Mutating a minibinder against a bacterial MmcQ-like protein

The target is a bacterial MmcQ-like protein. Its binding site combines a helical surface with a loop and strand at the end of the chain.

Target sequence: MITLDKVRKLALALPEAKEEPHFEKISFRVSKKIFATVDQENKKIVLKFDQNDQDFFSAASKGSVYPIENKWGQQGWTCVEMKSTDLALFKDMLVVSYCGVAPKRLVEVVRQNSQYLKKNKFNL

Starting binder, 89 residues: DEELRRRLLRVKAEIKRIIEERLGRPVDLRVMYTQSIEILQVRARLDGKLVARIVFKREGGEWVVINHEIDPRLAGNFQRLIDVVRRNL

A model of the two together, with the target as the first chain:
Amino acid sequence: MITLDKVRKLALALPEAKEEPHFEKISFRVSKKIFATVDQENKKIVLKFDQNDQDFFSAASKGSVYPIENKWGQQGWTCVEMKSTDLALFKDMLVVSYCGVAPKRLVEVVRQNSQYLKKNKFNL
Amino acid sequence: DEELRRRLLRVKAEIKRIIEERLGRPVDLRVMYTQSIEILQVRARLDGKLVARIVFKREGGEWVVINHEIDPRLAGNFQRLIDVVRRNL
Repeated sequence: MITLDKVRKLALALPEAKEEPHFEKISFRVSKKIFATVDQENKKIVLKFDQNDQDFFSAASKGSVYPIENKWGQQGWTCVEMKSTDLALFKDMLVVSYCGVAPKRLVEVVRQNSQYLKKNKFNL
Repeated sequence: DEELRRRLLRVKAEIKRIIEERLGRPVDLRVMYTQSIEILQVRARLDGKLVARIVFKREGGEWVVINHEIDPRLAGNFQRLIDVVRRNL
């Protein structure tokens, strides 16, 4: 199970990430843009992806990752079930969401982390 | 990693050939692999419509299918498609 404490540790380890309230939820932002929210009551995380990443991660889950309903889902907002989503998958998804909203200079910092330099994505 | 890229391109070519032989038409085949989580997806589209998707996760040294969506016309080829991945990766 992914806990709020785990989400905090992972999100705040990203460059210049900040935690802020967001209505009844908690948000994580970089340069004021949301890359993750946590609904503790309903045990759901929301991340933002482009269409290709949303499709990939949704298909890679066992029903635990899916677009939220309506046009928000069509714009890339994606629900992650905290109870059933694999932690390793979540870690990758979180970085992808962050990089989709972060300034290019910070994306480059994340890309040059030795962990990510040795781990390839292929789209052939 | 050039060796891994070559193997993935072989998987792409072989799966594309199998599906196109069965359907009699060209398909848009994509092979997507995220090494950090060891998830591989093969996705074929005919005229923009999904005809095959197979998602693999590497578990215990083996490629395990964790999700799939296969057009009924390809049902008889499902195991053969899986075998392409297992033989080459």

The binder's first strand pairs with target Lys121 to Leu124, while its first helix covers target Phe122 and Leu124. Its other strands face target Asp55, Phe56, Ala59 and Ala60, and a loop reaches target Leu89 and Asp92. All structures and outcomes here are computed, not measured. Each step mutates the baseline, the best binder so far, and only improvements are carried forward.

Step 1 makes R30N and R53I, and the predicted binding verdict is unfavorable. Binder Arg30 only grazes the target, but Arg53 forms a salt bridge with target Asp55 that isoleucine cannot make. That loss is a plausible cause, although the variant cannot be placed reliably on the target.

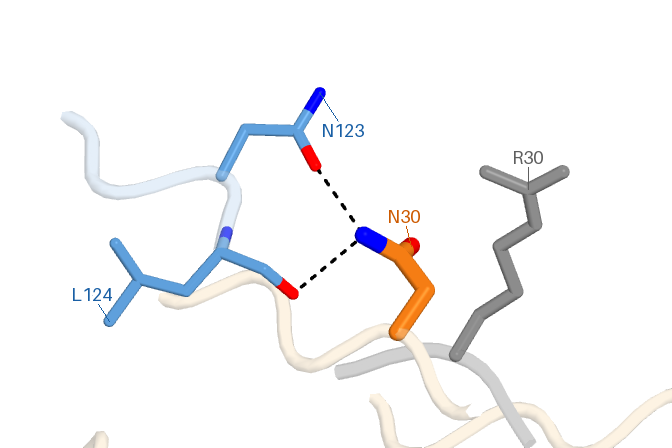
R30N near target Asn123 and Leu124, with the old side chain gray, the new one orange and target residues blue. Throughout, dashed lines are the polar contacts of just the one model drawn; a bond that most other predictions lack is treated as absent in the text.

In step 2, the T34D variant's modelled hold is firmer than the baseline's. Threonine merely rests against target Lys121, whereas aspartate forms a salt bridge with it and also meets target Phe56. These gains apparently outweigh the nearby like charge of target Asp92. T34D joins the baseline.

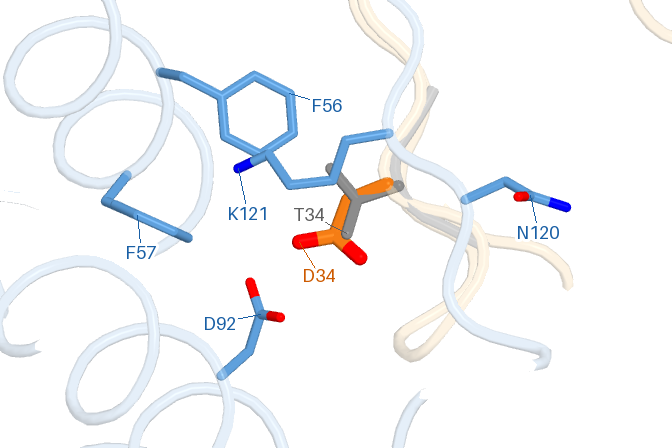
T34D among target Phe56, Asp92 and Lys121.

Following V31W and R45H in step 3, the complex is predicted to be much less stable. Binder Val31 pairs through its backbone with target Leu124, while Arg45 hardly reaches target Asp55. A bulky tryptophan may disturb the strand pairing, but there is no dependable structure to confirm this.

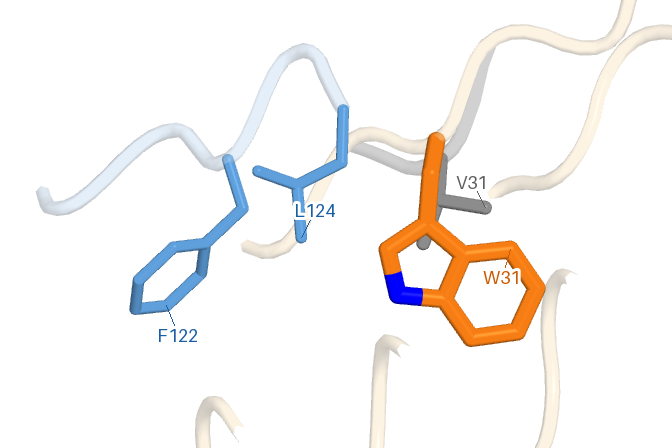
V31W beside target Phe122 and Leu124.

Step 4, D34P with P72E, gives poorer predicted binding. Proline at binder position 34 still touches target Phe56 but gives up the salt bridge to target Lys121, and position 72 makes no lasting contact either way. This fits a useful role for the aspartate's charge, though proline also suits strands poorly.

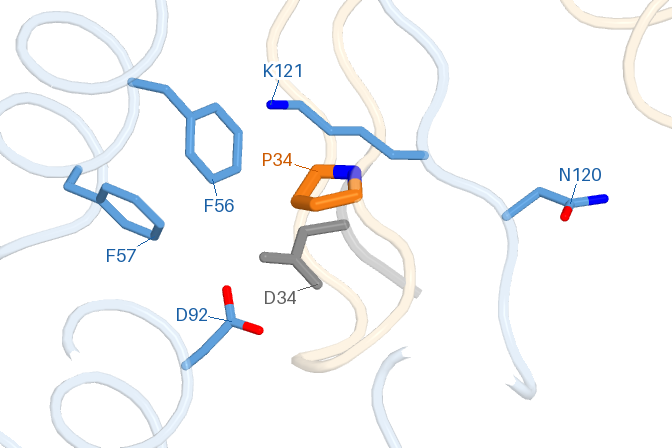
D34P with target Phe56, Asp92 and Lys121.

In step 5, with K12A and R43A, the computed association is far weaker than in the baseline. Binder Lys12 lies against target Leu124 and hydrogen bonds to its backbone, and binder Arg43 forms a salt bridge with target Asp55. Alanine can supply neither polar interaction. No clear binding mode emerges, and the two losses cannot be weighed separately.

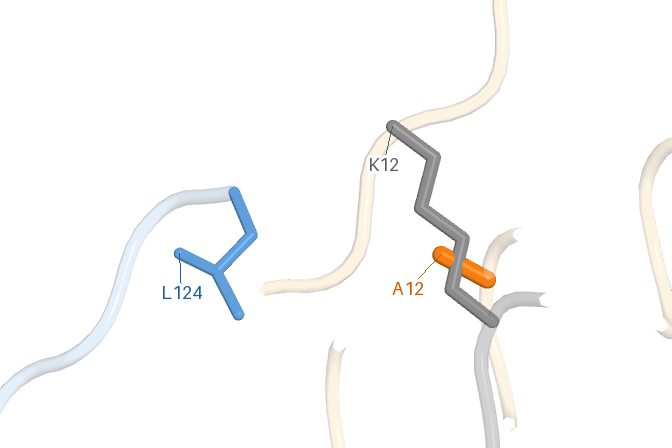
K12A next to target Leu124.

For D1N, S36H and I66D in step 6, the predicted verdict is strongly unfavorable. Binder Ser36 hydrogen bonds to target Asp92, whereas histidine only leans on it, and position 1 is marginal throughout. The new Asp66 pairs with target Lys62, but binder Asp34 and Arg53 lose their salt bridges. One new charge pair seems insufficient to offset these losses.

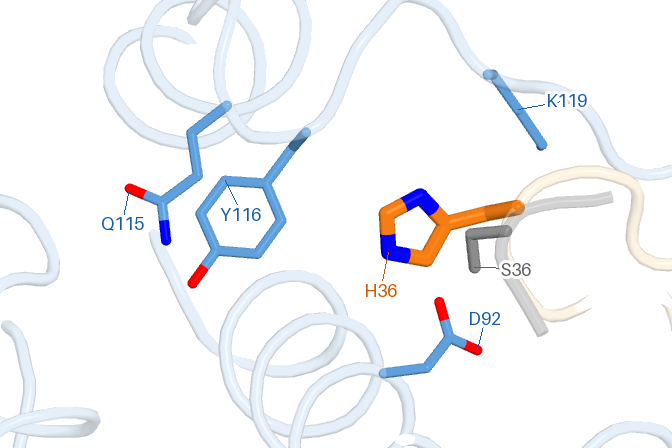
S36H near target Asp92, Tyr116 and Lys119.

Judged against the baseline, step 7's Y33F variant has a modelled hold that is neither firmer nor looser. Both residues pair with the backbone of target Phe122 and pack against that residue, so the hydroxyl appears dispensable. The baseline keeps tyrosine.

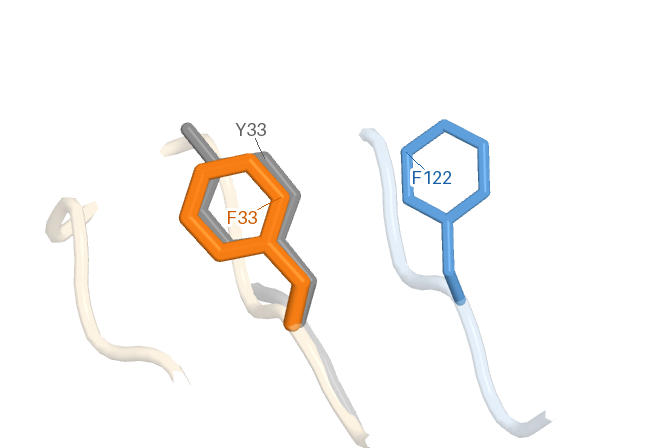
Y33F alongside target Phe122.

Following D28E in step 8, the predicted complex is about equally stable. Neither acid maintains contact with the target, so the extra length has little to act on. Binder Asp28 stays.

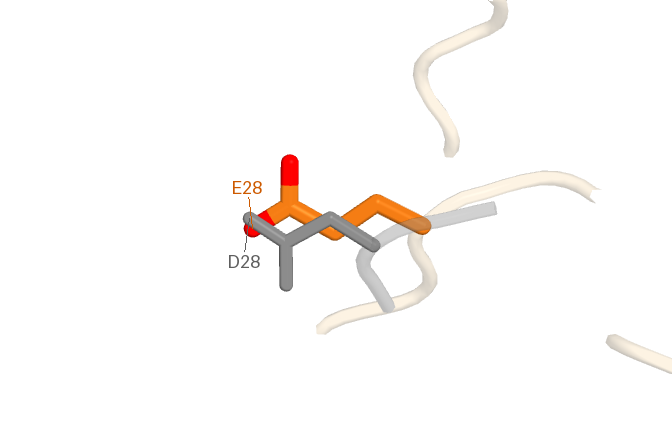
D28E, with no target residue close enough to draw.

Step 9 combines L4Y, M32T and R53D, with much poorer predicted binding. In the baseline, Leu4 contacts target Phe122, Met32 contacts target Phe56 and Asn123, and Arg53 pairs with target Asp55. The variant's placement is uncertain, but an acid facing target Asp55 should be repelled, and the other mutations may spoil the packing.

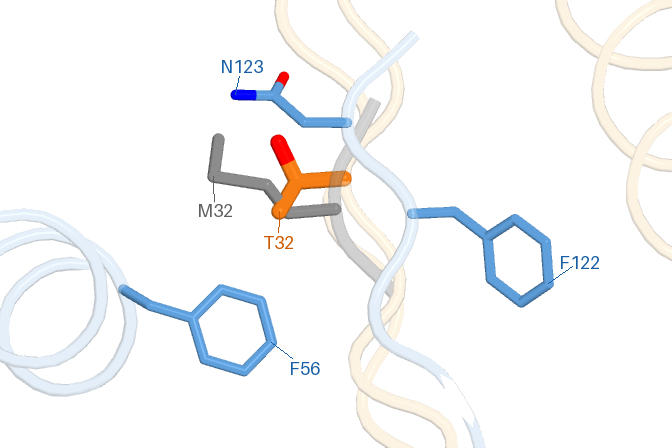
M32T near target Phe56, Phe122 and Asn123.

With L81F in step 10, the computed association is far weaker. Neither side chain, in the binder's second helix, steadily touches the target. Yet binder Lys12 loses its hydrogen bond to target Leu124, Arg43 its bridge to target Asp55, and Arg53 its contact with target Ala59. The larger ring may shift the binder's own packing and so displace interface residues.

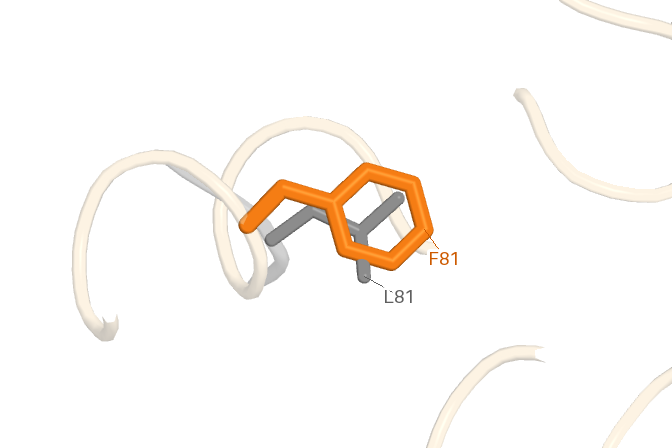
L81F with the old binder laid onto the new pose and no target residue within drawing range.

Looking at I19T, S36N and E62R in step 11, the predicted verdict is favorable. Binder Asn36 keeps the hydrogen bond to target Asp92 and adds one to the backbone of target Lys119. The other two positions make no sustained target contact, so the amide is the likeliest contributor, though it is not tested alone. All three mutations enter the baseline.

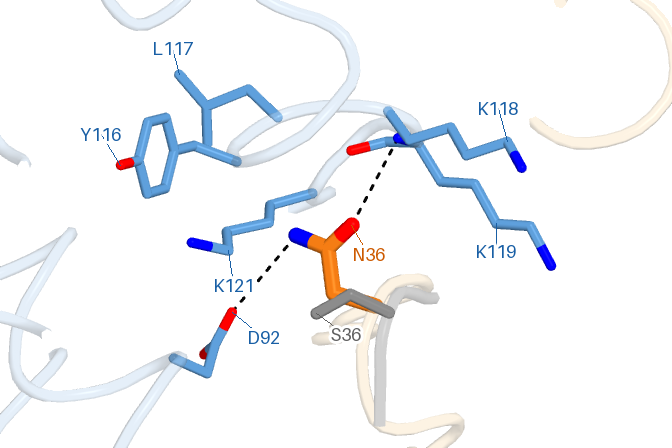
S36N among target Asp92, Lys118 and Lys119.

In step 12, the L29M variant's modelled hold is essentially unchanged. Leucine and methionine both just brush target Leu124, and the baseline retains leucine.

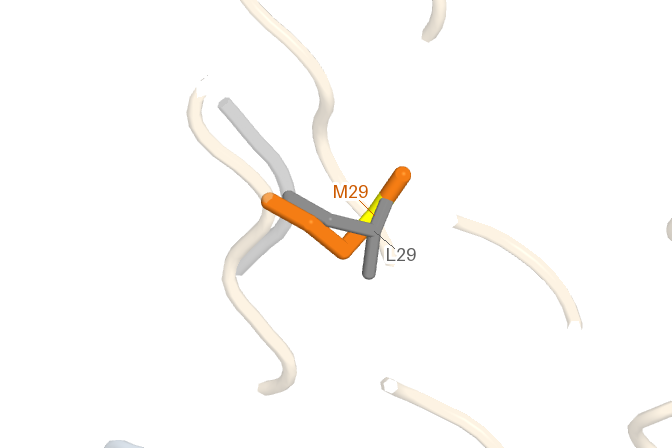
L29M, with no target residue near enough to show.

Following R30S, N36Q and R53Q in step 13, the complex is expected to be much less stable. Binder position 30 remains peripheral. Gln36 touches target Leu117 but loses asparagine's hydrogen bonds, perhaps because it is too long, and neutral Gln53 forfeits the salt bridge to target Asp55. Either loss could contribute.

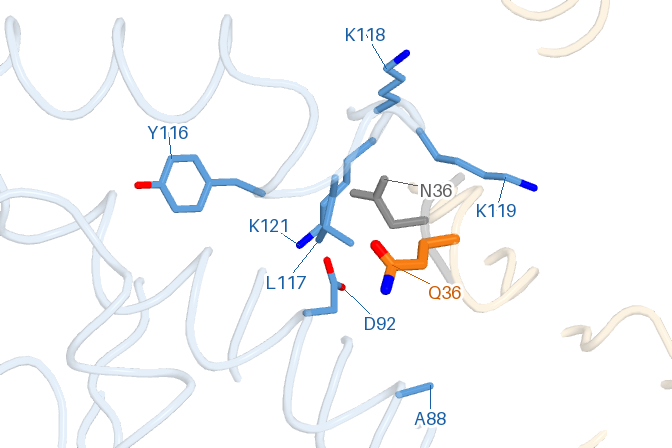
N36Q with target Asp92, Leu117 and Lys119.

Step 14, I37R alone, brings much poorer predicted binding. Binder Ile37 nestles against target Leu89 and Asp92. Arginine might seem a good partner for that acid, but the variant finds no convincing fit, suggesting that this spot cannot accommodate a long, charged side chain.

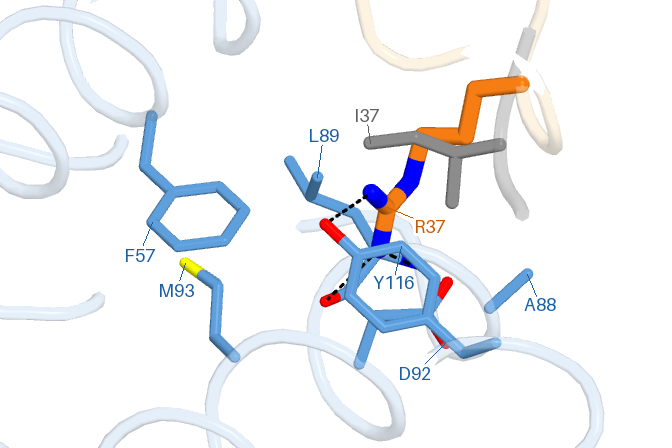
I37R among target Phe57, Leu89, Asp92 and Met93.

In step 15's M32Q variant, the computed association is far weaker than in the baseline. Glutamine still touches target Phe56 and Asn123, but binder Arg5 loses contact with target Leu124, and binder Asn36 its hydrogen bond to target Asp92. Those losses need not be the cause: a polar amide is probably a poorer partner than methionine for the aromatic ring.

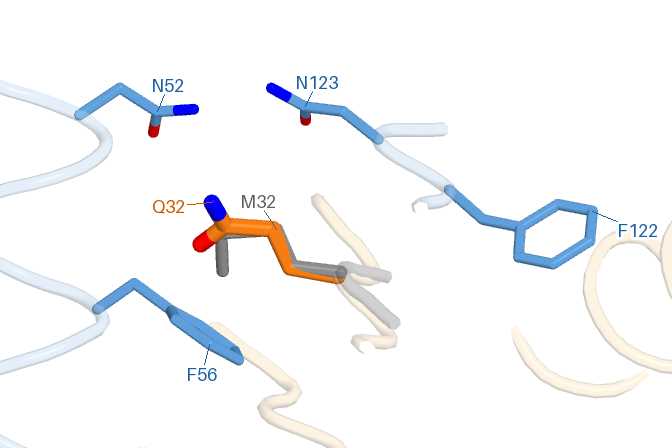
M32Q beside target Asn52, Phe56 and Asn123.

For I37V and Q41M in step 16, the predicted verdict is favorable. Binder Val37 keeps contact with target Leu89 while withdrawing from Asp92. Met41 lies against target Phe56, as glutamine does, and also reaches target Asp55. Binder Arg30 gains hydrogen bonds to target Asn52 and Asn123. Binder Arg53 leaves target Ala59, and the contacts lost with M32Q disappear here too, so they seem expendable. Better nonpolar cover for target Phe56 may explain the gain, although neither mutation is isolated. Both are kept.

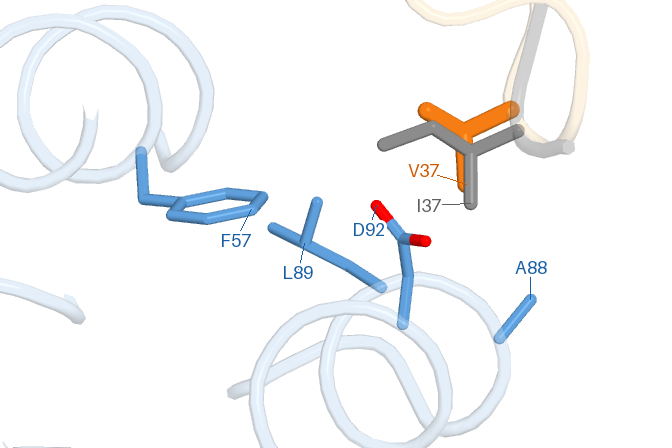
I37V near target Phe57, Ala88, Leu89 and Asp92.

With Q35E, I39W and M41N in step 17, the modelled hold is far looser. In the baseline, Gln35 hydrogen bonds to the backbone of target Asn120, Ile39 sits against target Phe56 and Ala60, and Met41 covers target Asp55 and Phe56. Added charge, crowding and lost nonpolar surface could each do harm, but the variant yields no trustworthy structure to distinguish them.

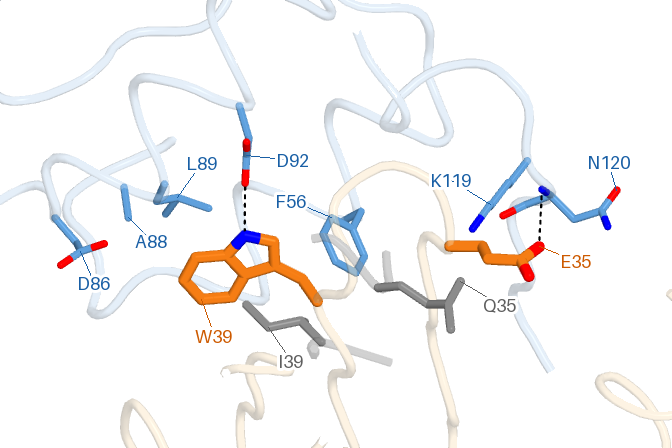
Q35E and I39W with target Phe56, Leu89, Lys119 and Asn120.

The best design is the step 16 baseline, carrying I19T, T34D, S36N, I37V, Q41M and E62R. It is predicted to bind far better than the starting binder, and its interface is modelled with confidence.

Final binder: DEELRRRLLRVKAEIKRITEERLGRPVDLRVMYDQNVEILMVRARLDGKLVARIVFKREGGRWVVINHEIDPRLAGNFQRLIDVVRRNL

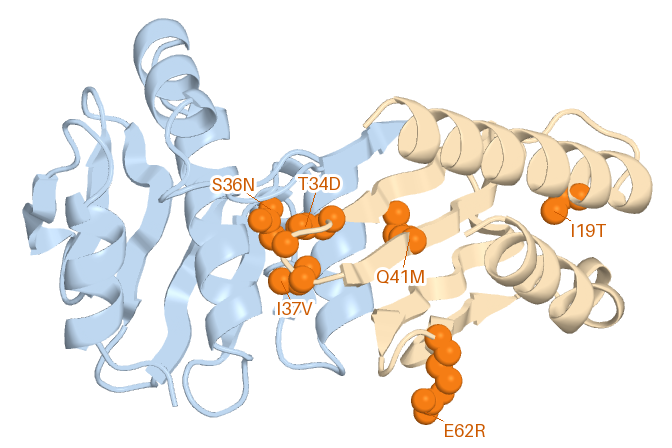
The final complex, with the target pale blue, the binder pale orange and side chains that differ from the start as orange spheres.

The predictions favor a binder whose positions 31, 33 and 35 pair with the backbone of the target's terminal segment, while Leu4, Leu8, Leu9 and Lys12 of its first helix cover target Phe122 and Leu124. Tyrosine and phenylalanine serve equally at binder position 33. Target Phe56 appears to prefer nonpolar neighbors, supplied by binder Met32, Ile39 and Met41, and target Leu89 a compact one such as binder Val37. Around this packing, the favored binder places Arg43 and Arg53 against target Asp55, Asp34 near target Lys121 (though that salt bridge is absent from the final model), and Asn36 where it can hydrogen bond to the target's loop backbone.

The clearest predicted liabilities in the binder are glutamine at 32, arginine at 37 and phenylalanine at 81, away from the interface. Combined mutations also argue, less directly, against removing the positive charges at 12, 43 and 53, placing tryptophan at 31 or 39 or proline at 34, and enlarging position 36 beyond asparagine.